A leucine on a helix of the target, a Trm112p-domain-containing protein from Rhizophagus, lay among several side chains of the starting nanobody. All structures and outcomes described here were computed, and none was tested in the laboratory.

Target: MRLVTHNMLQCHVKGCNSNNFPLQLSDVEIEIQETDFNPKFLRNMLSKLEWNALVKTALEINITTLPNVLPNDLDEEFLKMLHRVLLETHIKQGQMICPNCNHTYPIKDGIPNMLLSETET

Starting nanobody: QLQLVESGGGLVQAGGSMRLSCAASGSISGYLMGWHRQAPGKQRELVAAIRDDYIYYDDSVKGRFTISRDNTKNTVYLQMNSLKVEDTAVYYCARGDKRRPGFAYWGQGTQVTVSS

This is the structural model for those sequences.
Amino acid sequence: MRLVTHNMLQCHVKGCNSNNFPLQLSDVEIEIQETDFNPKFLRNMLSKLEWNALVKTALEINITTLPNVLPNDLDEEFLKMLHRVLLETHIKQGQMICPNCNHTYPIKDGIPNMLLSETET
Amino acid sequence: QLQLVESGGGLVQAGGSMRLSCAASGSISGYLMGWHRQAPGKQRELVAAIRDDYIYYDDSVKGRFTISRDNTKNTVYLQMNSLKVEDTAVYYCARGDKRRPGFAYWGQGTQVTVSS
């Protein structure tokens, strides 16, 4: 699972309606998978990102290269750094925990399991 | 093994101030240092972090909390102003590791209780 995907995931347990994003990473294994740099895609994606959640999640995996505030000047150096963090950083194993209801979403072989039981929906 | 010891917690009225200290038994220079908190029945959450000149605050504490460090004393501080009841938690100091994701070393925690 890429960090861009994580930035879009929210707890969906029935009755969990606040403080349910971002999901907290726990016991994760990280893999870097290189992919082609696409600055046009990144520029378009920026308006859709939950930036503060991305910074917090990156710190949980010891990534300190993101600015706290999204800069106005999106130079190539910034976009290359963002590409490495957002698109090349993969969570292969571990879990995500809802900070509100403590529900756990496992990650196996890079795939988050967002399925809920009948009682949780 | 690196040891982290928090101090300065206690009882404070809402709107009050408190300063937490975290003494490390080894170097903190060049490491990511973090303050986390855990409220009853909640998961532990990152509140603030510092590495060199890089500083992070959670949105819930921006403008109220200030993280700082003294590398010569291997100590990290959390100044907490305008405290709210929802800031009530056990506060943990943590240090990252250069080789592994996340925070590798944790203190025992210090209780902060904000009364109305």
């Amino acid at each position: 699972m890429r960090l861009v995907t994580h930035n879009m995931l929210q707890c969906h347990v029935k009755g969990c309606n606040s403080n349910n994003f971002p999901l907290q990473l726990s016991d994760v294994e990280i893999e870097i998978q290189e992919t082609d740099f696409n600055p046009k895609f990144l520029r378009n994606m920026l308006s859709k990102l939950e930036w503060n959640a991305l910074v917090k999640t990156a710190l949980e995996i010891n990534i300190t290269t993101l600015p706290n505030v999204l800069p106005n000047d999106l130079d190539e150096e910034f976009l290359k750094m963002l590409h490495r963090v957002l698109l090349e950083t993969h969570i292969k194993q571990g879990q995500m925990i809802c900070p509100n209801c403590n529900h756990t979403y496992p990650i196996k072989d890079g795939i988050p399991n967002m399925l809920l039981s009948e009682t949780e929906t | 093994q690196l040891q982290l010891v928090e101090s300065g917690g206690g009882l404070v009225q809402a709107g009050g101030s408190m300063r937490l200290s975290c003494a490390a038994s080894g170097s903190i220079s060049g490491y990511l240092m973090g303050w986390h908190r855990q409220a009853p029945g909640k998961q532990r959450e990152l509140v603030a972090a510092i590495r060199d000149d890089y500083i992070y605050y959670d949105d819930s504490v921006k403008g109220r909390f200030t993280i700082s460090r003294d590398n010569t004393k291997n100590t990290v501080y959390l100044q907490m102003n305008s405290l709210k009841v929802e800031d009530t938690a056990v506060y943990y100091c943590a240090r990252g590791d250069k080789r592994r994701p996340g925070f590798a070393y944790w203190g025992q925690g210090t209780q902060v209780t904000v009364s109305s």

With each chain numbered sequentially, not by antibody convention, that leucine was Leu59. Its helix also carried Val55, Lys56, Glu60 and Ile61, and led into a loop bearing Asn62, Thr64, Leu66 and Asn68. Every substitution was made in the best nanobody so far, called the template.

## Tyrosine at 58

The first mutant had tyrosine in place of Asp58, a CDR2 residue that formed a salt bridge with target Lys56. It was disfavored by the calculation. No reliable pose emerged, possibly because the charge pair was gone.

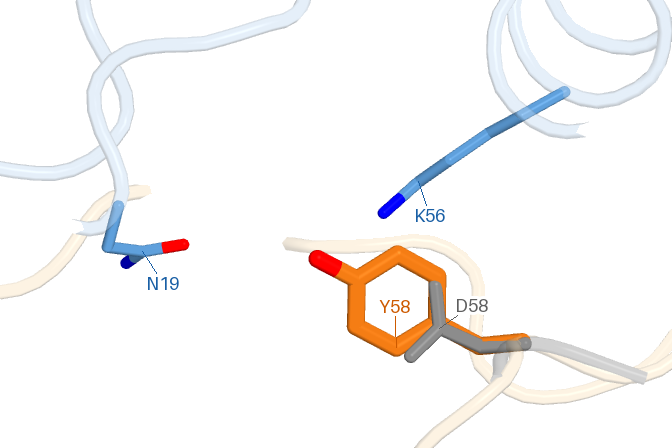
Tyrosine (orange) in place of Asp58 (gray), overlaid on the template's pose, with target Asn19 and Lys56 (blue). These views use one predicted model apiece and draw its polar contacts as dashes; the description keeps to bonds found in a majority of the models.

## Leucine at 56

Leucine stood in place of Tyr56, whose ring in CDR2 rested against target Val55, Lys56 and Leu59. The substitution was predicted to be damaging. The nanobody could not be placed with confidence, suggesting that hydrophobicity alone was insufficient here.

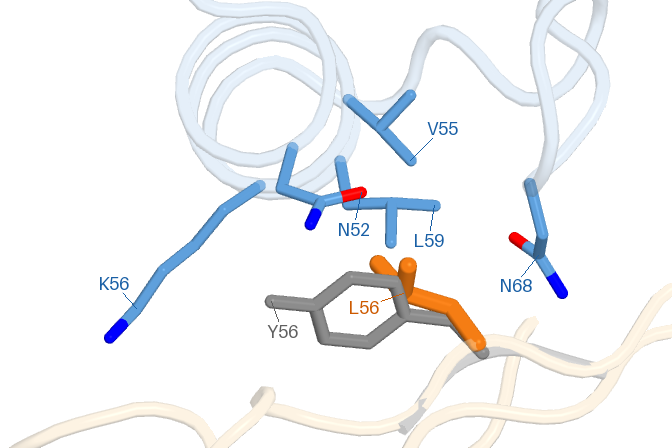
Leucine in place of Tyr56, overlaid on the template's pose, near target Val55, Lys56 and Leu59.

## Leucine at 58

Leucine was put in place of Asp58, the partner of target Lys56. The calculation disfavored this mutant. Its pose was uncertain; like tyrosine, leucine offered the lysine no countercharge, a plausible common cause.

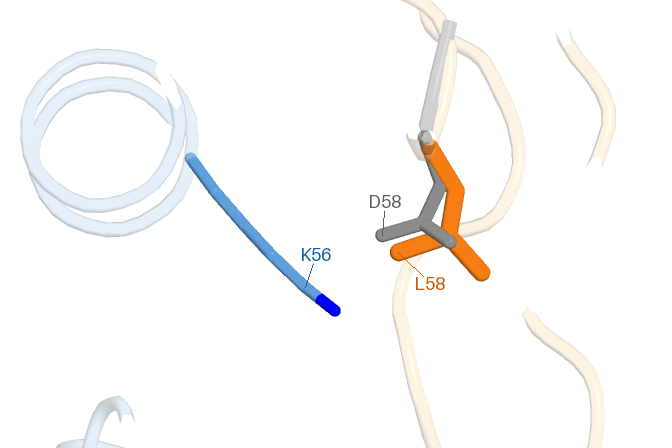
Leucine in place of Asp58, overlaid on the template's pose, beside target Lys56.

## Lysine at 56, tyrosine at 100

This mutant combined lysine in place of Tyr56, which lay on the target helix, with tyrosine in place of Arg100, a CDR3 residue that grazed target Asn62. The pair was predicted to be damaging. No dependable complex resulted. Repulsion from target Lys56 may have contributed, but the two effects could not be separated.

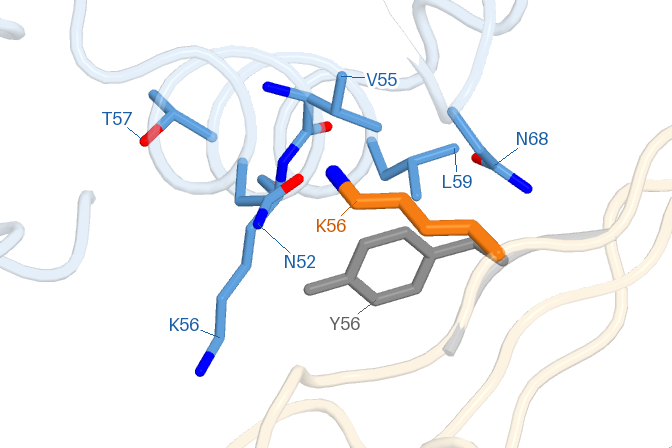
Lysine in place of Tyr56, overlaid on the template's pose, near target Val55, Lys56 and Leu59.

## Methionine at 54

Methionine went in place of Tyr54 in CDR2, which touched target Leu59 and Thr64 and hydrogen-bonded to Asn68 and the Leu66 backbone. The change was disfavored by the calculation. The pose became unreliable, perhaps because methionine could not replace those hydrogen bonds.

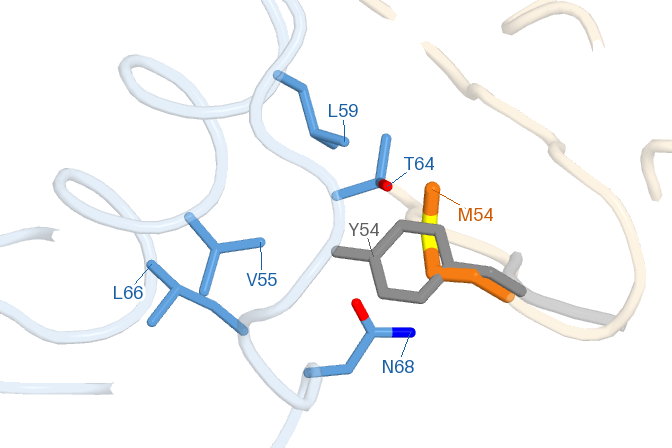
Methionine in place of Tyr54, with target Leu59, Thr64, Leu66 and Asn68.

## Methionine at 101

In CDR3, methionine was tried in place of Pro101, which leaned on target Ile30 and Ile61. It was predicted to be tolerated, without advantage, and the template stayed. Methionine also reached target Val28, but losses may have offset this: binder Tyr54 left target Thr64, and binder Gly102 lost its backbone hydrogen bond to target Glu60.

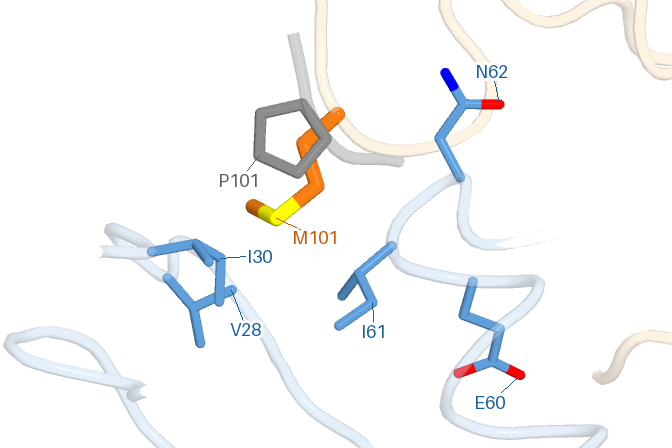
Methionine in place of Pro101, with target Val28, Ile30 and Ile61.

## Tyrosine at 101

Tyrosine was put in place of Pro101, against the same two target isoleucines. The calculation favored this mutant, which became the template. The ring met both isoleucines, while hydrogen bonds from binder Lys42 and Gly102 disappeared. The contacts alone did not explain the gain, though a broad ring may have covered the hydrophobic patch better.

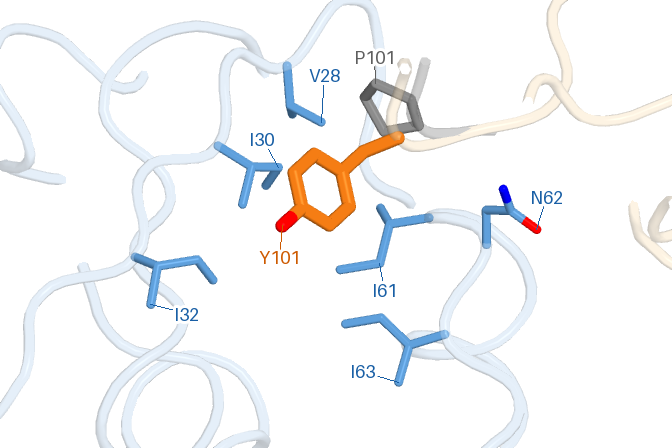
Tyrosine in place of Pro101, with target Ile30, Ile32, Ile61 and Ile63.

## Leucine at 55

The next mutant had leucine in place of Ile55, a CDR2 residue whose backbone hydrogen-bonded to target Asn68. It was predicted to be damaging. The bond persisted, leaving no evident reason at the interface.

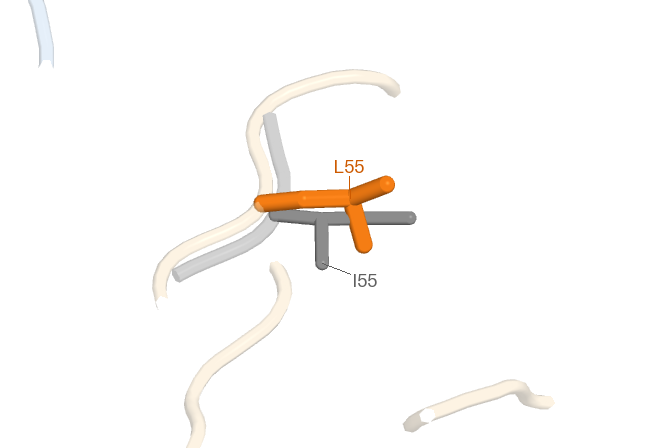
Leucine in place of Ile55, with no target residue near enough to draw.

## Arginine at 54, proline at 56

Arginine in place of Tyr54 accompanied proline in place of Tyr56. The former tyrosine had touched target Leu59, Leu66 and Asn68, the latter Val55, Lys56 and Leu59. The calculation strongly disfavored the combination. No trustworthy pose was found; proline may have distorted the backbone, but this mutant alone could not assign blame.

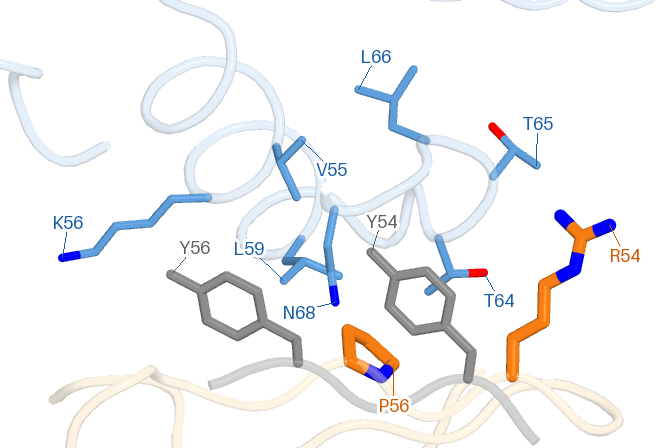
Arginine in place of Tyr54 and proline in place of Tyr56, with target Val55, Lys56, Leu59, Leu66 and Asn68.

## Lysine at 51

Lysine went in place of Arg51, a CDR2 residue that lay against target Thr64 and hydrogen-bonded to it. Predicted to be highly advantageous, the substitution joined Tyr101 in the template. Lysine kept the packing without the hydrogen bond, and the backbone of binder Arg100 gained a bond to target Asn62. A slimmer side chain may have let the loops settle, although the contacts hardly explained so large an effect.

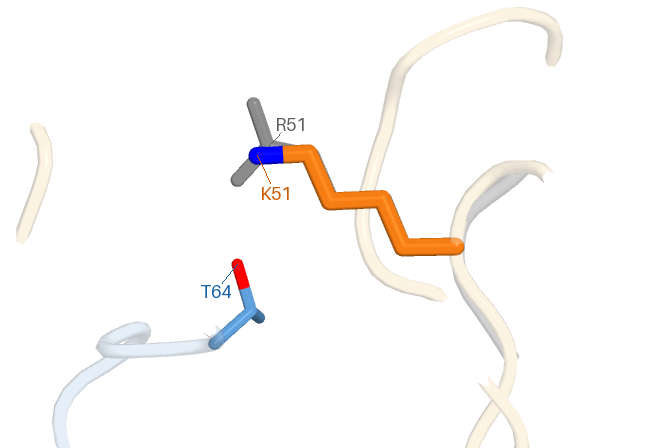
Lysine in place of Arg51, beside target Thr64.

## Glutamine at 56

Glutamine stood in place of Tyr56, which still covered target Val55, Lys56 and Leu59. This was predicted to be severely damaging. The complex could not be modelled confidently, probably because a flexible amide lacked the ring's packing surface.

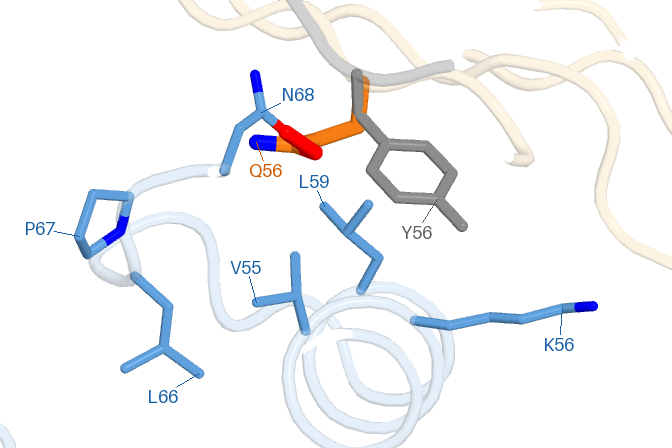
Glutamine in place of Tyr56, with target Val55, Lys56 and Leu59.

## Phenylalanine at 54

Phenylalanine was put in place of Tyr54, which now rested on target Leu59 and Asn68 and hydrogen-bonded to Asn68 and the Leu66 backbone. The mutant was strongly disfavored by the calculation. Only the Leu59 contact survived. Since the two residues differed by just a hydroxyl, its bonds to the target loop appeared to be important.

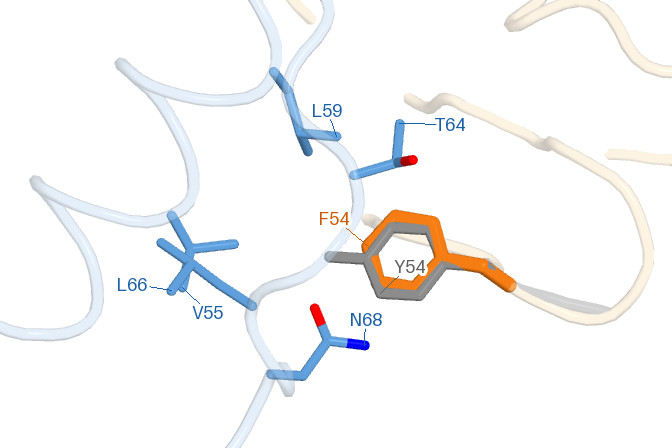
Phenylalanine in place of Tyr54, with target Leu59, Leu66 and Asn68.

## Arginine at 54

Arginine in place of Tyr54, the link between target Leu59 and the loop, was next tried alone. The calculation found it neutral, and the template kept tyrosine. Arginine gave up the packing but hydrogen-bonded to target Asn68 and the Thr64 and Leu66 backbones, while binder Lys51 gained a bond to Thr64. Polar contacts thus seemed to matter more than a ring here. Proline became the likelier culprit in the earlier pair, although the template had since changed.

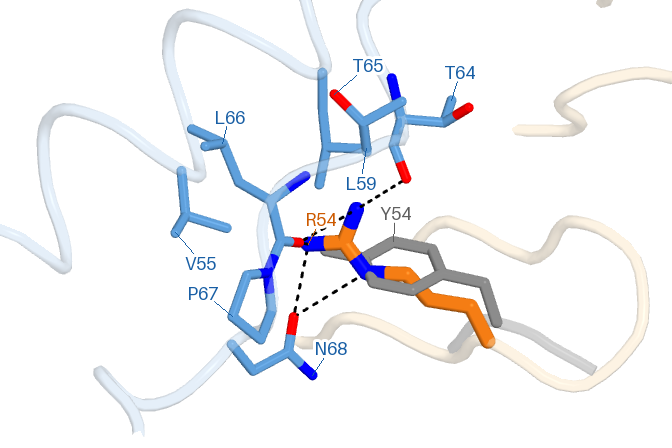
Arginine in place of Tyr54, with target Thr64, Leu66 and Asn68.

## Histidine at 56

Histidine went in place of Tyr56, over target Val55, Lys56 and Leu59. Severe damage was predicted. Histidine hydrogen-bonded to target Asn68 and still touched Val55 and Leu59, but no longer Lys56. Binder His36 and Phe103 lost contacts with target Glu60, and binder Tyr54 shifted its packing from target Asn68 to Thr64. The smaller, more polar ring apparently seated the nanobody less well.

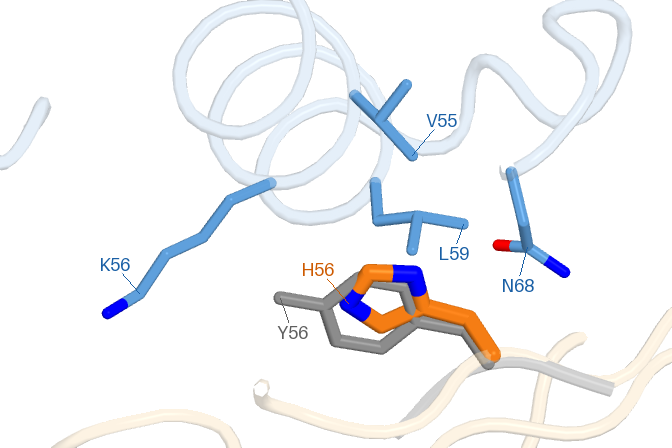
Histidine in place of Tyr56, with target Val55, Lys56, Leu59 and Asn68.

## Threonine at 55, glutamine at 102

Threonine in place of Ile55 came with glutamine in place of Gly102 in CDR3. The old residues had made backbone hydrogen bonds to target Asn68 and Ile61, respectively. The calculation strongly favored the pair, and both entered the template. Thr55 kept its bond, whereas Gln102 only brushed target Glu60, Ile61 and Asn62. Binder Lys51 gained a hydrogen bond to target Thr64, and binder Leu32 parted from target Asn62. These shifts did not clearly explain the gain, and neither substitution could be credited alone.

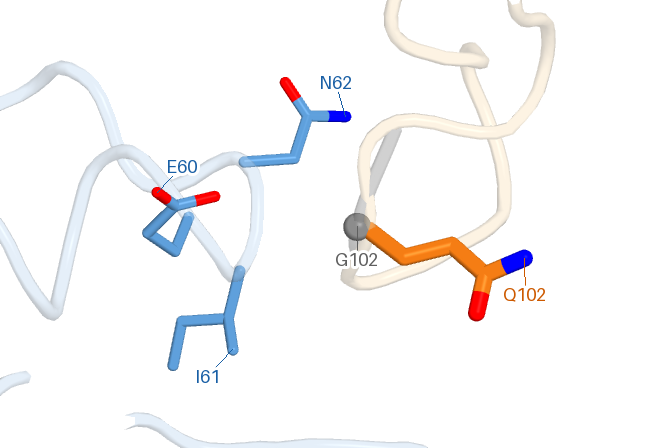
Glutamine in place of Gly102, with target Glu60, Ile61 and Asn62.

## Valine at 101

Valine was put in place of Tyr101, which by now contacted target Ile30, Ile32, Ile61 and Ile63. The substitution was predicted to be very damaging. Valine retained Ile30 and Ile61 and made a backbone hydrogen bond with target Asn62. Binder Tyr54, Asp59 and Gln102 gained hydrogen bonds, while Lys51 and Arg100 lost theirs. The new bonds apparently could not compensate for poorer coverage of the isoleucines.

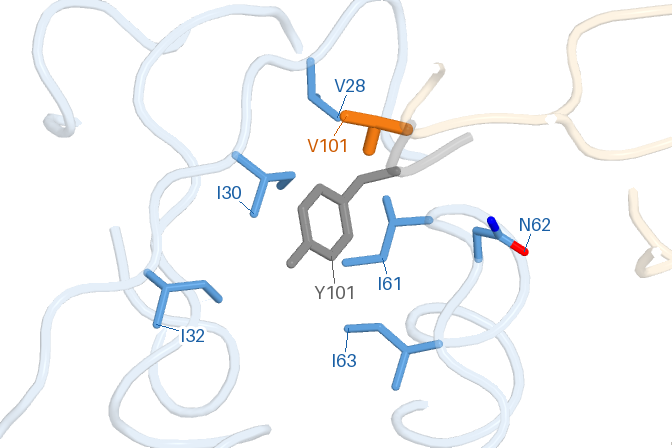
Valine in place of Tyr101, with target Ile30, Ile32, Ile61 and Ile63.

## What the predictions favored

The best design carried Lys51, Thr55, Tyr101 and Gln102. It was strongly favored over the starting nanobody, and its interface was predicted with confidence.

Final nanobody: QLQLVESGGGLVQAGGSMRLSCAASGSISGYLMGWHRQAPGKQRELVAAIKDDYTYYDDSVKGRFTISRDNTKNTVYLQMNSLKVEDTAVYYCARGDKRRYQFAYWGQGTQVTVSS

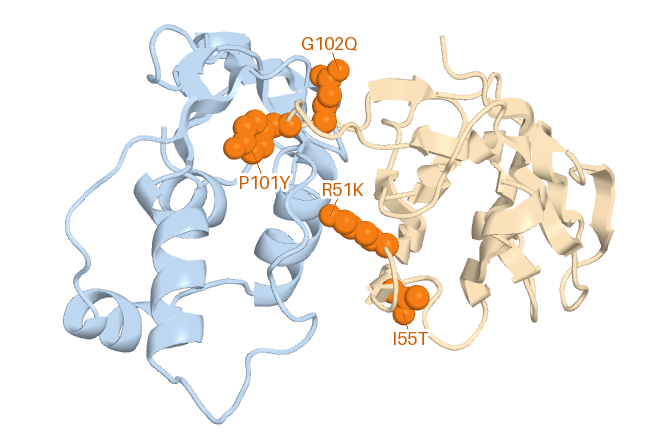
The final complex, with the target pale blue, the binder pale orange and the substituted side chains as orange spheres.

The predictions favored a binder that surrounded target Leu59 with hydrophobic surface, supplied by its Leu32, Leu46, Tyr54 and Tyr56. They preferred tyrosine at 56 against the helix, aspartate at 58 opposite target Lys56, and a long hydrogen-bond donor at 54, tyrosine or arginine, reaching the target loop. At 101 they favored tyrosine's broad ring over the target's isoleucine cluster. Lysine was preferred to arginine at 51, and Thr55 and Gln102 were favored as a pair.

The calculation argued against neutral, hydrophobic residues at 58, smaller replacements for Tyr56, side chains unable to donate hydrogen bonds at 54, leucine at 55 and valine at 101.